Mutating a minibinder against a CD22-like receptor from plaice

The target was a B-cell receptor CD22-like protein from Pleuronectes platessa, and the chain used may represent a single domain of it.

Target sequence: MSSEVTEGQTIAVNCTVESFPQSTLTLMTINTNNQAEIITENNLNSRPINSLSHTFNVTSADAGLYVCRAQNTEGSKDSEWEELVVKYSPNHVTVQANPGLDVKENVSLTLSCSAESNPPVSSVTWRKTTDGREEIIQQTQTQTFRVNSASPSDSGLYSCEATNDIGSGKSQPAEVKVRCE

Starting binder sequence: QSFSFIRIFFLARPLTGNPEEDAEEIKREFREEEERYERYYEEWKKSGTSESFEEFLYRKLKEQ

Predicted starting complex, target first:
């Protein structure tokens, strides 16, 4: 089972058990072979159902698998696991250049837009600023902008804006210099 | 047999911008769920069914 939430939402997780004798409850995260306890409820009561709840504001670090463990003098039982999927807009958006930002003319130049994103980036807008004038130079699903044979007129400030279903993120501008020769 | 059932689940809600109200509303929703399971447990005890409570509970939840 999985639940999908957006970063910044307030959510809660509940563990509910019935056992005889009454059990303590521990909420845990599971990542591969690691378990980490989040909270333990040790209070006994006379109700037929015991529960634990934990509320928090979601960050991307909260994504993962969650399970509850009930323990009493007779043994223990684990719940089925639940996956928390955390979505967020593109962030840490950067421009990478191959072979670099400062190249000789007639060299092939590729700019790549990288981002942290969930869902994955669905489109990228490339912008170029020359002499204070900004233009959109490409808007596609691909994360690269290619210049097959660079010329000095390709010099300028380049930025990318990555977009997913949640929102958008922009890079800092990167200065491309194409040298004559 | 010492364990009739154990269940984990997430409740999500839109942010209101007031953390205290958000936390209190989430606590209320969890208390309501707990009370619902208690009512199903009492219903199951009285029903005479051969189902386990876990089977009964999943059947009842599916009907909603």
């Amino acid at each position: 089972m999985s639940s999908e939430v957006t970063e910044g939402q307030t959510i809660a997780v509940n563990c509910t058990v019935e056992s005889f004798p009454q059990s303590t409850l521990t909420l845990m995260t599971i990542n591969t072979n690691n378990q980490a306890e989040i909270i333990t409820e040790n209070n006994l009561n006379s109700r037929p159902i015991n529960s634990l709840s934990h509320t928090f504001n979601v960050t991307s670090a909260d994504a993962g698998l969650y399970v509850c463990r009930a323990q009493n003098t007779e043994g223990s039982k684990d719940s089925e696991w639940e996956e928390l999927v955390v979505k967020y807009s593109p962030n840490h958006v950067t421009v990478q250049a191959n072979p670099g930002l400062d190249v000789k003319e007639n060299v092939s130049l590729t700019l790549s837009c990288s981002a942290e994103s969930n869902p994955p980036v669905s489109s990228v807008t490339w912008r170029k600023t020359t002499d204070g004038r900004e233009e959109i130079i490409q808007q596609t699903q691909t994360q690269t902008f290619r210049v097959n044979s660079a010329s000095p007129s390709d010099s300028g400030l380049y930025s990318c804006e990555a977009t997913n279903d949640i929102g958008s993120g922009k890079s800092q501008p990167a200065e491309v210099k194409v040298r004559c020769e | 047999q010492s364990f009739s059932f154990i269940r984990i689940f997430f409740l999500a809600r839109p942010l209101t911008g007031n953390p205290e109200e958000d936390a209190e509303e989430i606590k209320r929703e969890f208390r309501e769920e707990e009370e619902r399971y208690e009512r199903y447990y009492e219903e199951w005890k009285k029903s005479g069914t051969s189902e386990s409570f876990e089977e009964f509970l999943y059947r009842k939840l599916k009907e909603q």

All structures and binding effects described here are computed estimates that only experiments could confirm.

The starting design, a 64-residue minibinder, laid its N-terminal strand alongside a strand of the target, forming backbone hydrogen bonds with target A12, N14, T16, E18 and F20. Binder F3, I6, I8 and F10 reached toward a second stretch of the target, from Y66 to L84. The binder's first helix lay across the neighboring face, from target T10 to the loop containing R47 and P48. Every mutation below was made in the binder, and each variant was compared with the current lead, initially the starting design.

1. The first variant was I6→F + R13→S + E34→T. I6 had nestled among target V17, C68, A70 and K77 to S79, while R13 only grazed target Q9 and T10. E34 had formed a salt bridge with target R47 and a hydrogen bond with S51. The result was a predicted loss, and the complex could not be modelled reliably. A phenyl ring may have been too bulky for the space around position 6, although removing the salt bridge could also have contributed.

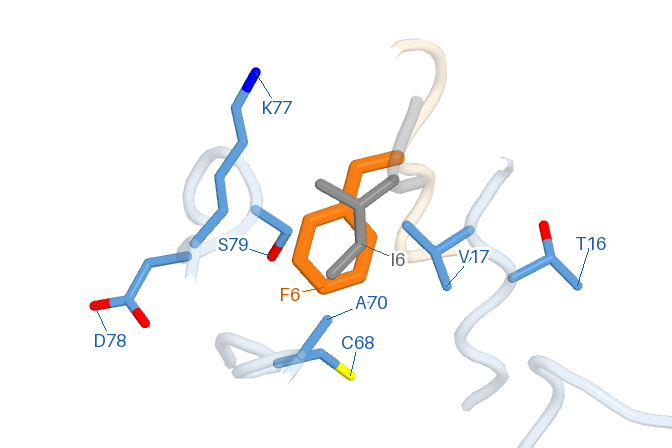
I6→F near target V17, C68, A70 and K77, with the old side chain in gray, the new one in orange and target residues in blue. These views use one predicted model apiece and draw its polar contacts as dashes; a bond that most other predictions lack is treated as absent in the text.

2. Next came F10→Y + L15→H + E38→Q. F10 had lain against target S3, I11, V13, Y66, E82 and L84, L15 against target G8 to T10, and E38 had been paired with target R47. The variant scored level with the lead and was not kept. Y10 retained most of the ring's contacts and hydrogen-bonded to the backbone of target E82, H15 bonded to the backbone of target G8, and Q38 rested against target R47 and I49. The new hydrogen bonds may have offset the lost salt bridge, or none of these interactions mattered much.

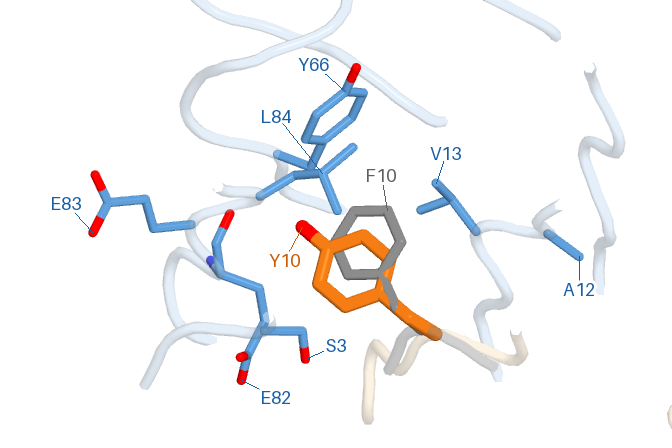
F10→Y among target S3, V13, Y66, E82 and L84.

3. S2→Y + F3→M + F10→M + R13→I altered both ends of the strand. S2 had bonded through its backbone to target F20, and F3 had touched target S19, A70, N72 and G75 to K77. F10 had occupied the patch around target Y66, with R13 at the margin. This variant scored below the lead and had no dependable binding pose. Methionine is hydrophobic but lacks a ring's broad, rigid face, so replacing both phenylalanines plausibly loosened the packing.

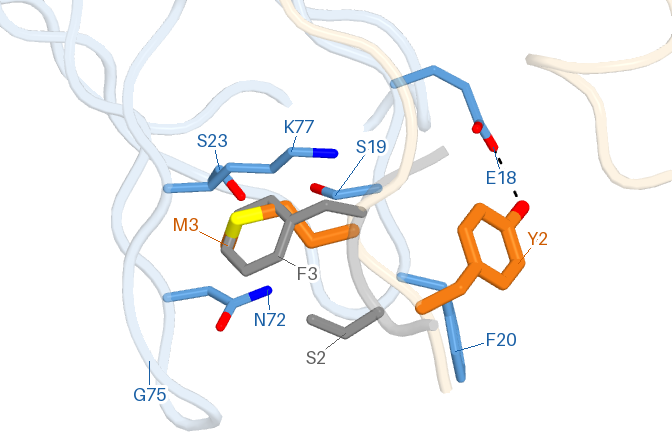
F3→M and S2→Y near target S19, F20, N72, G75 and K77.

4. In F9→N + F10→N + A12→I + E34→K, the mutated residues had contacted target N14 (F9), the Y66 patch (F10), and R47 and S51 (E34); A12 had made only slight contact. The combination was predicted to destabilize the complex, and the binder's position became uncertain. Asparagine would cover the largely nonpolar patch at position 10 poorly, and lysine at 34 would bring a positive charge toward target R47. Either might explain the loss.

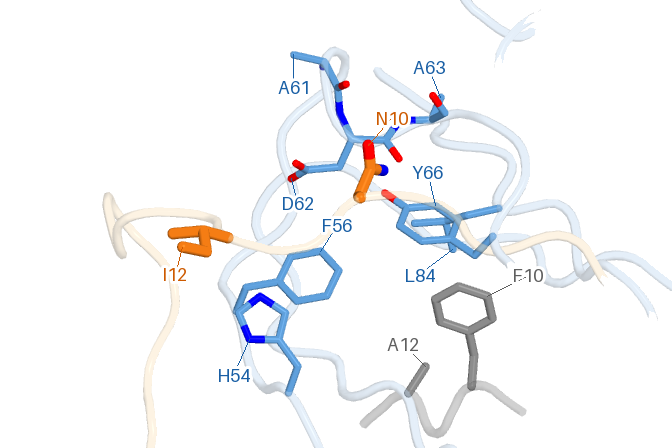
F10→N and A12→I, with the variant overlaid on the earlier design's pose, near target F56, A63, Y66 and L84.

5. I8→K + L11→M + A12→I + E35→V centered on the middle of the strand. I8 had fitted against target V13, Y66 to C68, S79 and E82, and L11 had paired its backbone with target A12. Binder A12 was peripheral, and E35 had no persistent contact. A predicted loss followed, again without a trustworthy pose. Burying a lysine among mostly nonpolar groups seems the likeliest cost, though that mutation was not tested alone.

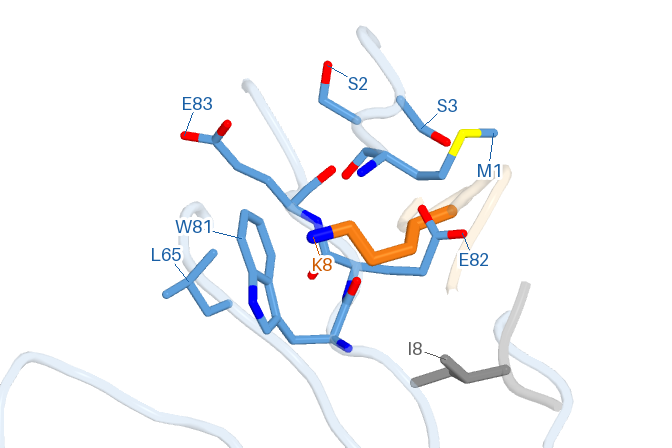
I8→K, with the variant overlaid on the earlier design's pose, near target S3, L65, W81 and E82.

6. L15→V shortened a loop residue that had touched target G8, Q9 and T10. Predicted binding was essentially unchanged, so the lead stayed. V15 still reached target G8 and Q9, but no longer T10. Together with the earlier histidine, this suggested a tolerant position at the rim of the interface.

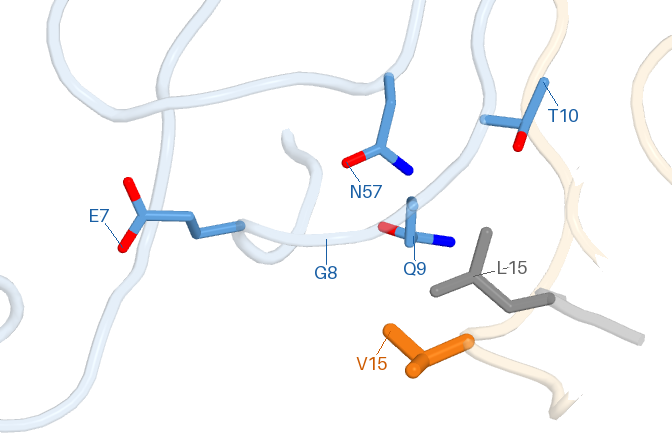
L15→V beside target G8, Q9 and T10.

7. I8→Y + I26→T + Y41→K combined strand and helix mutations. I8 had sat between target V13 and Y66 to C68, I26 had covered target T10 to A12 and T55, and Y41 had leaned on target P48. The variant scored below the lead, and no convincing pose emerged. Tyrosine may have crowded position 8, while threonine and lysine would offer less nonpolar surface along the helix.

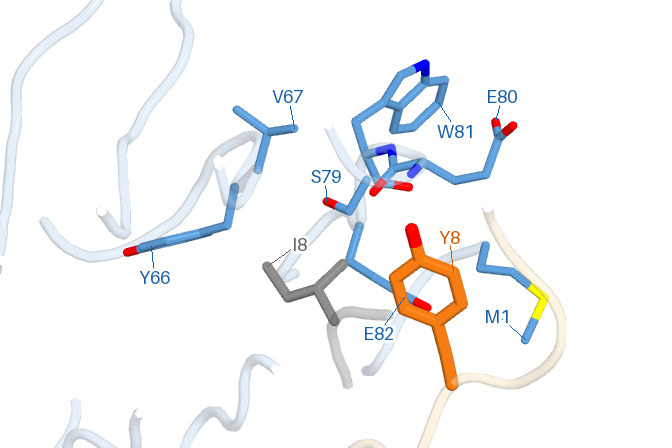
I8→Y, with the variant overlaid on the earlier design's pose, near target Y66, V67, S79 and E82.

8. F3→N replaced the ring lying between target S19, A70, N72 and G75 to K77. This mutation alone was predicted to destabilize the complex, leaving its arrangement unresolved. Although several surrounding target residues are polar, their backbones and aliphatic portions can pack against a flat ring. A small amide probably could not fill the same space.

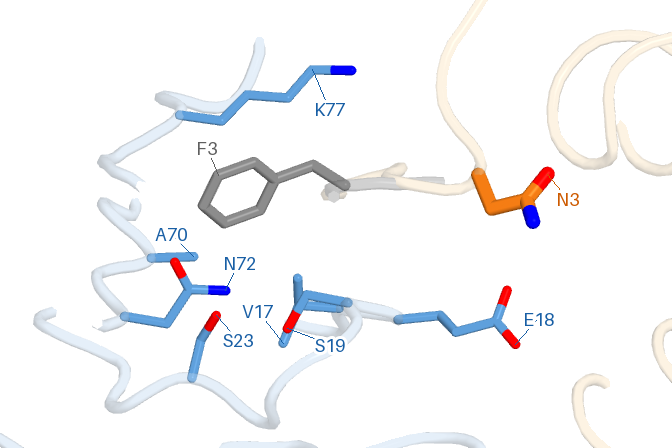
F3→N, with the variant overlaid on the earlier design's pose, near target S19, A70, N72 and K77.

9. I26→L exchanged one isomer for another at the helix position facing target T10, I11, A12 and T55. It gave a predicted gain and became the current lead. L26 kept the contacts with target T10 to A12 but not T55, while binder F30 now reached target L52 and binder Y41 reached target I49. Leucine suits helices better than β-branched isoleucine and may have let this one settle more favorably; the contacts alone offered no clear explanation.

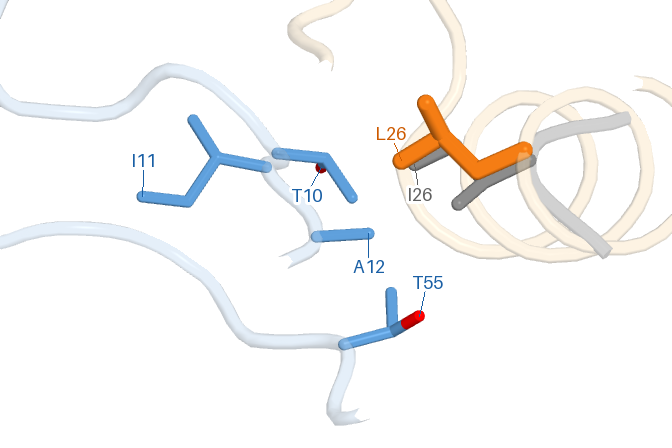
I26→L beside target T10, I11, A12 and T55.

10. F5→L + I6→M + R7→Y + L26→I changed consecutive strand residues and restored isoleucine in the helix. F5 had rested on target T16 and E18, I6 had filled the space by target V17, C68 and A70, R7 had paired its backbone with target T16, and L26 had covered target T10 to A12. The predicted loss was large, with no credible pose. The reversion presumably gave back the previous gain, but isoleucine had been compatible with the starting complex, so the strand mutations probably added to the damage.

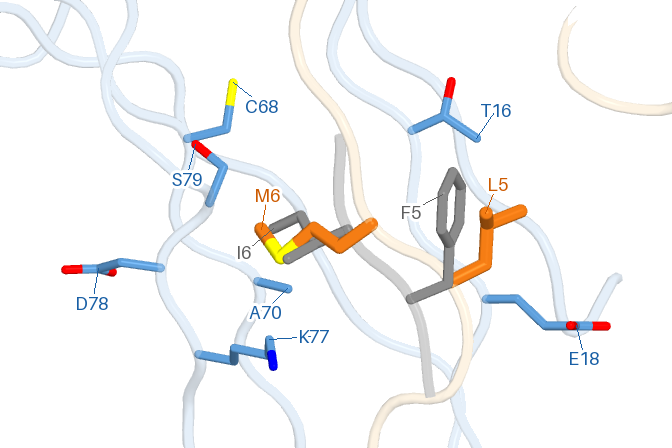
I6→M and F5→L near target T16, E18, C68, A70 and K77.

11. F9→R + F30→L + F53→R removed three aromatic rings. F9 had touched target N14, F30 had spanned target N14 and S51 to S53, and F53, in the second helix, had lain against target E18. The variant scored above the lead and replaced it. R9 preserved the backbone bond to target N14, and L30 packed only against that residue. R53 formed a salt bridge with target E18, an attractive explanation because it supplied a partner for a negative charge, though the mutations shared the credit.

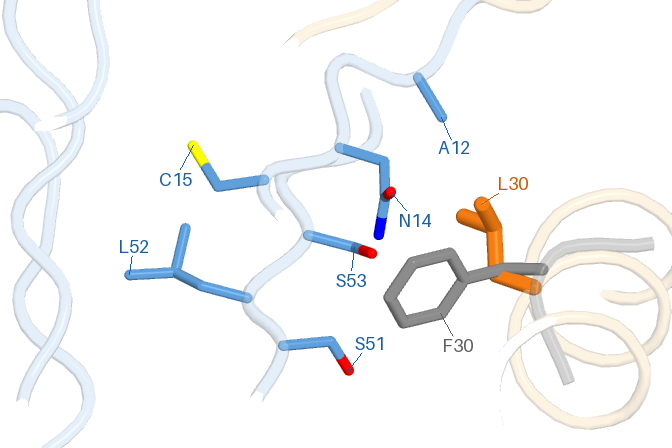
F30→L near target N14, S51, L52 and S53.

12. I8→L + L11→D + T16→N + E38→Y followed. I8 had packed around target V13 and Y66 to C68, L11 had made a backbone bond to target A12, and binder T16 had no lasting contact. E38 had touched target I49 and formed a salt bridge with R47. These mutations were predicted to stabilize the complex and were all carried forward. L8 reached target C15 in place of S79, D11 added a hydrogen bond to target N14, and Y38 spread across target R47, P48 and I49; binder N16 stayed clear of the target. Broader packing and the new hydrogen bond may together have outweighed the lost charge pair.

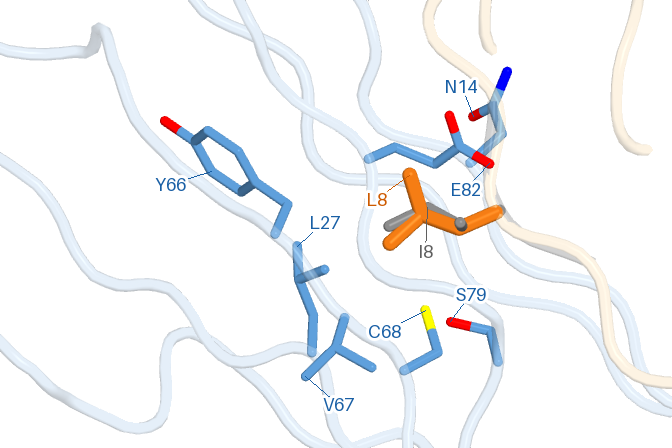
I8→L among target Y66, V67, C68, S79 and E82.

13. E35→Y + Y38→W + R53→E involved both helices. In the current lead, E35 had formed a salt bridge with target R47, Y38 had covered target R47 to I49, and R53 had paired with target E18. The outcome was a predicted loss. Neither Y35 nor E53 held a steady contact, and W38 no longer reached target I49. The missing salt bridges were a likely cause, perhaps compounded by repulsion between binder E53 and target E18.

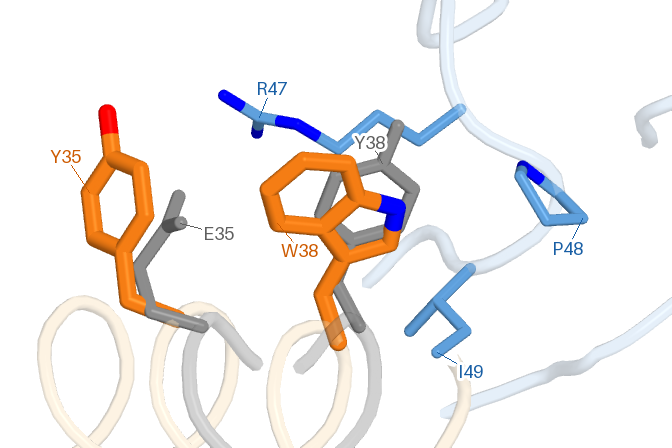
Y38→W and E35→Y near target R47, P48 and I49.

14. F3→L + F5→W + E34→D changed the ring beside target A70 and N72, the ring over target T16 to E18, and the glutamate bonded to target S51. The variant scored below the lead. W5 kept its packing and added a hydrogen bond to target E18, and D34 still bonded to target S51, but L3 touched only target K77. That shrunken contact was the most plausible cause, in keeping with the asparagine result at position 3.

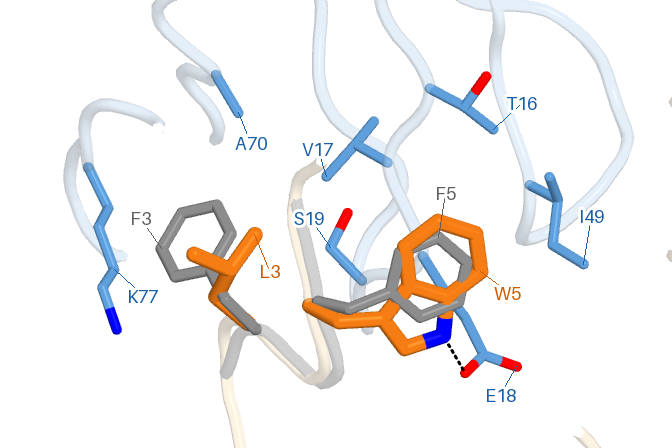
F3→L and F5→W near target T16, V17, E18, A70 and K77.

15. S52→T added a methyl group to a loop residue with no regular target contact. The prediction showed no appreciable change, and the lead was retained. T52 also stayed away from the target, and small contact shifts at the binder's N-terminus apparently had little net effect.

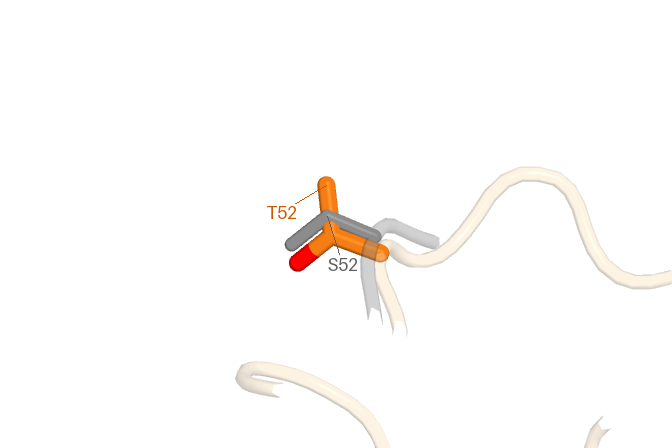
S52→T, with no target residue close enough to be drawn.

16. K46→E reversed the charge of a first-helix residue that lay off the interface. It scored about the same as the lead and was not adopted. E46 made no steady contact either, so it was probably too distant for its charge to matter.

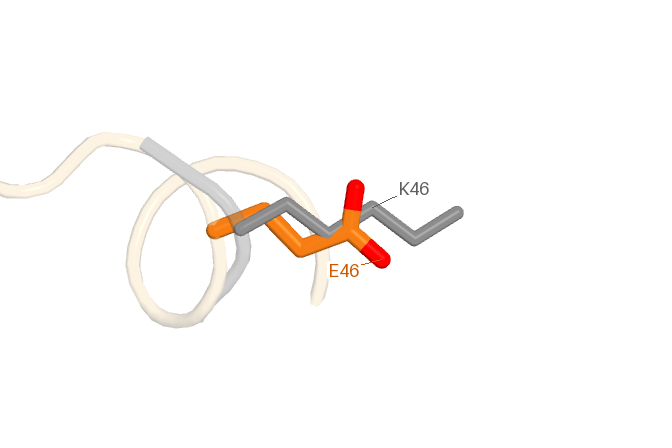
K46→E, with no target residue near enough to appear.

17. R53→W replaced the arginine that had packed against target E18 and formed a salt bridge with it. The mutation was predicted to destabilize the complex. W53 still touched target E18 and hydrogen-bonded to it, but offered no positive charge. This single change supported the inference that the charge pair had contributed to the gain in variant 11.

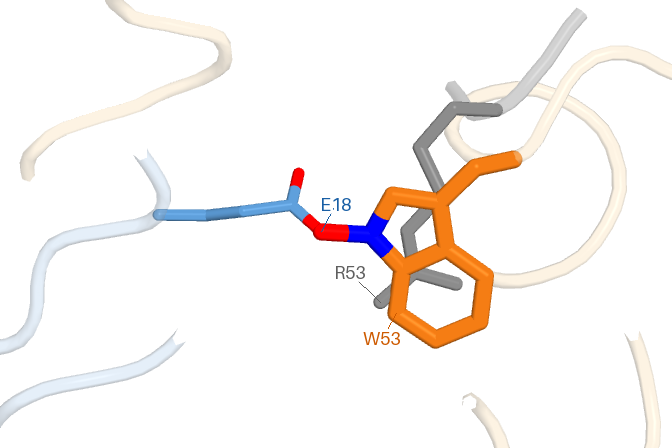
R53→W beside target E18.

The best design overall was variant 12, which carried I8→L + F9→R + L11→D + T16→N + I26→L + F30→L + E38→Y + F53→R. It scored far above the starting design, and its interface was predicted with confidence.

Final binder sequence: QSFSFIRLRFDARPLNGNPEEDAEELKRELREEEERYYRYYEEWKKSGTSESREEFLYRKLKEQ

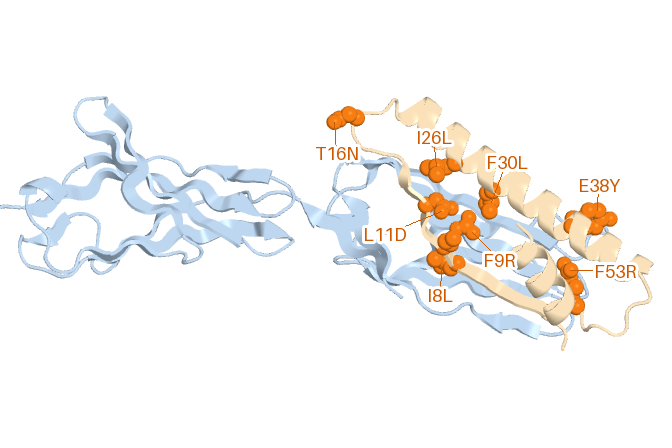
The final complex, with the target in pale blue, the binder in pale orange and side chains that differ from the start as orange spheres.

For this target, the predictions favor a binder strand that pairs with target T10 to F20 and presents hydrophobic side chains toward target Y66 to L84. The clearest preference is for phenylalanine at binder position 3. Evidence from combined mutations also favors isoleucine at 6, a branched aliphatic residue at 8, and an aromatic ring at 10. In the helices, the predictions favor leucine at 26 over target T10 to A12 and arginine at 53 opposite target E18. Aspartate at 11 by target N14, glutamate at 35 by target R47, and tyrosine at 38 across target R47 to I49 fit well, although none was tested alone. Binder positions 15, 46 and 52 appear tolerant. The changes to avoid are smaller side chains at 3 and loss of the positive charge at 53, and probably also rings at 6 or 8, a charge at 8, and nonaromatic residues at 10.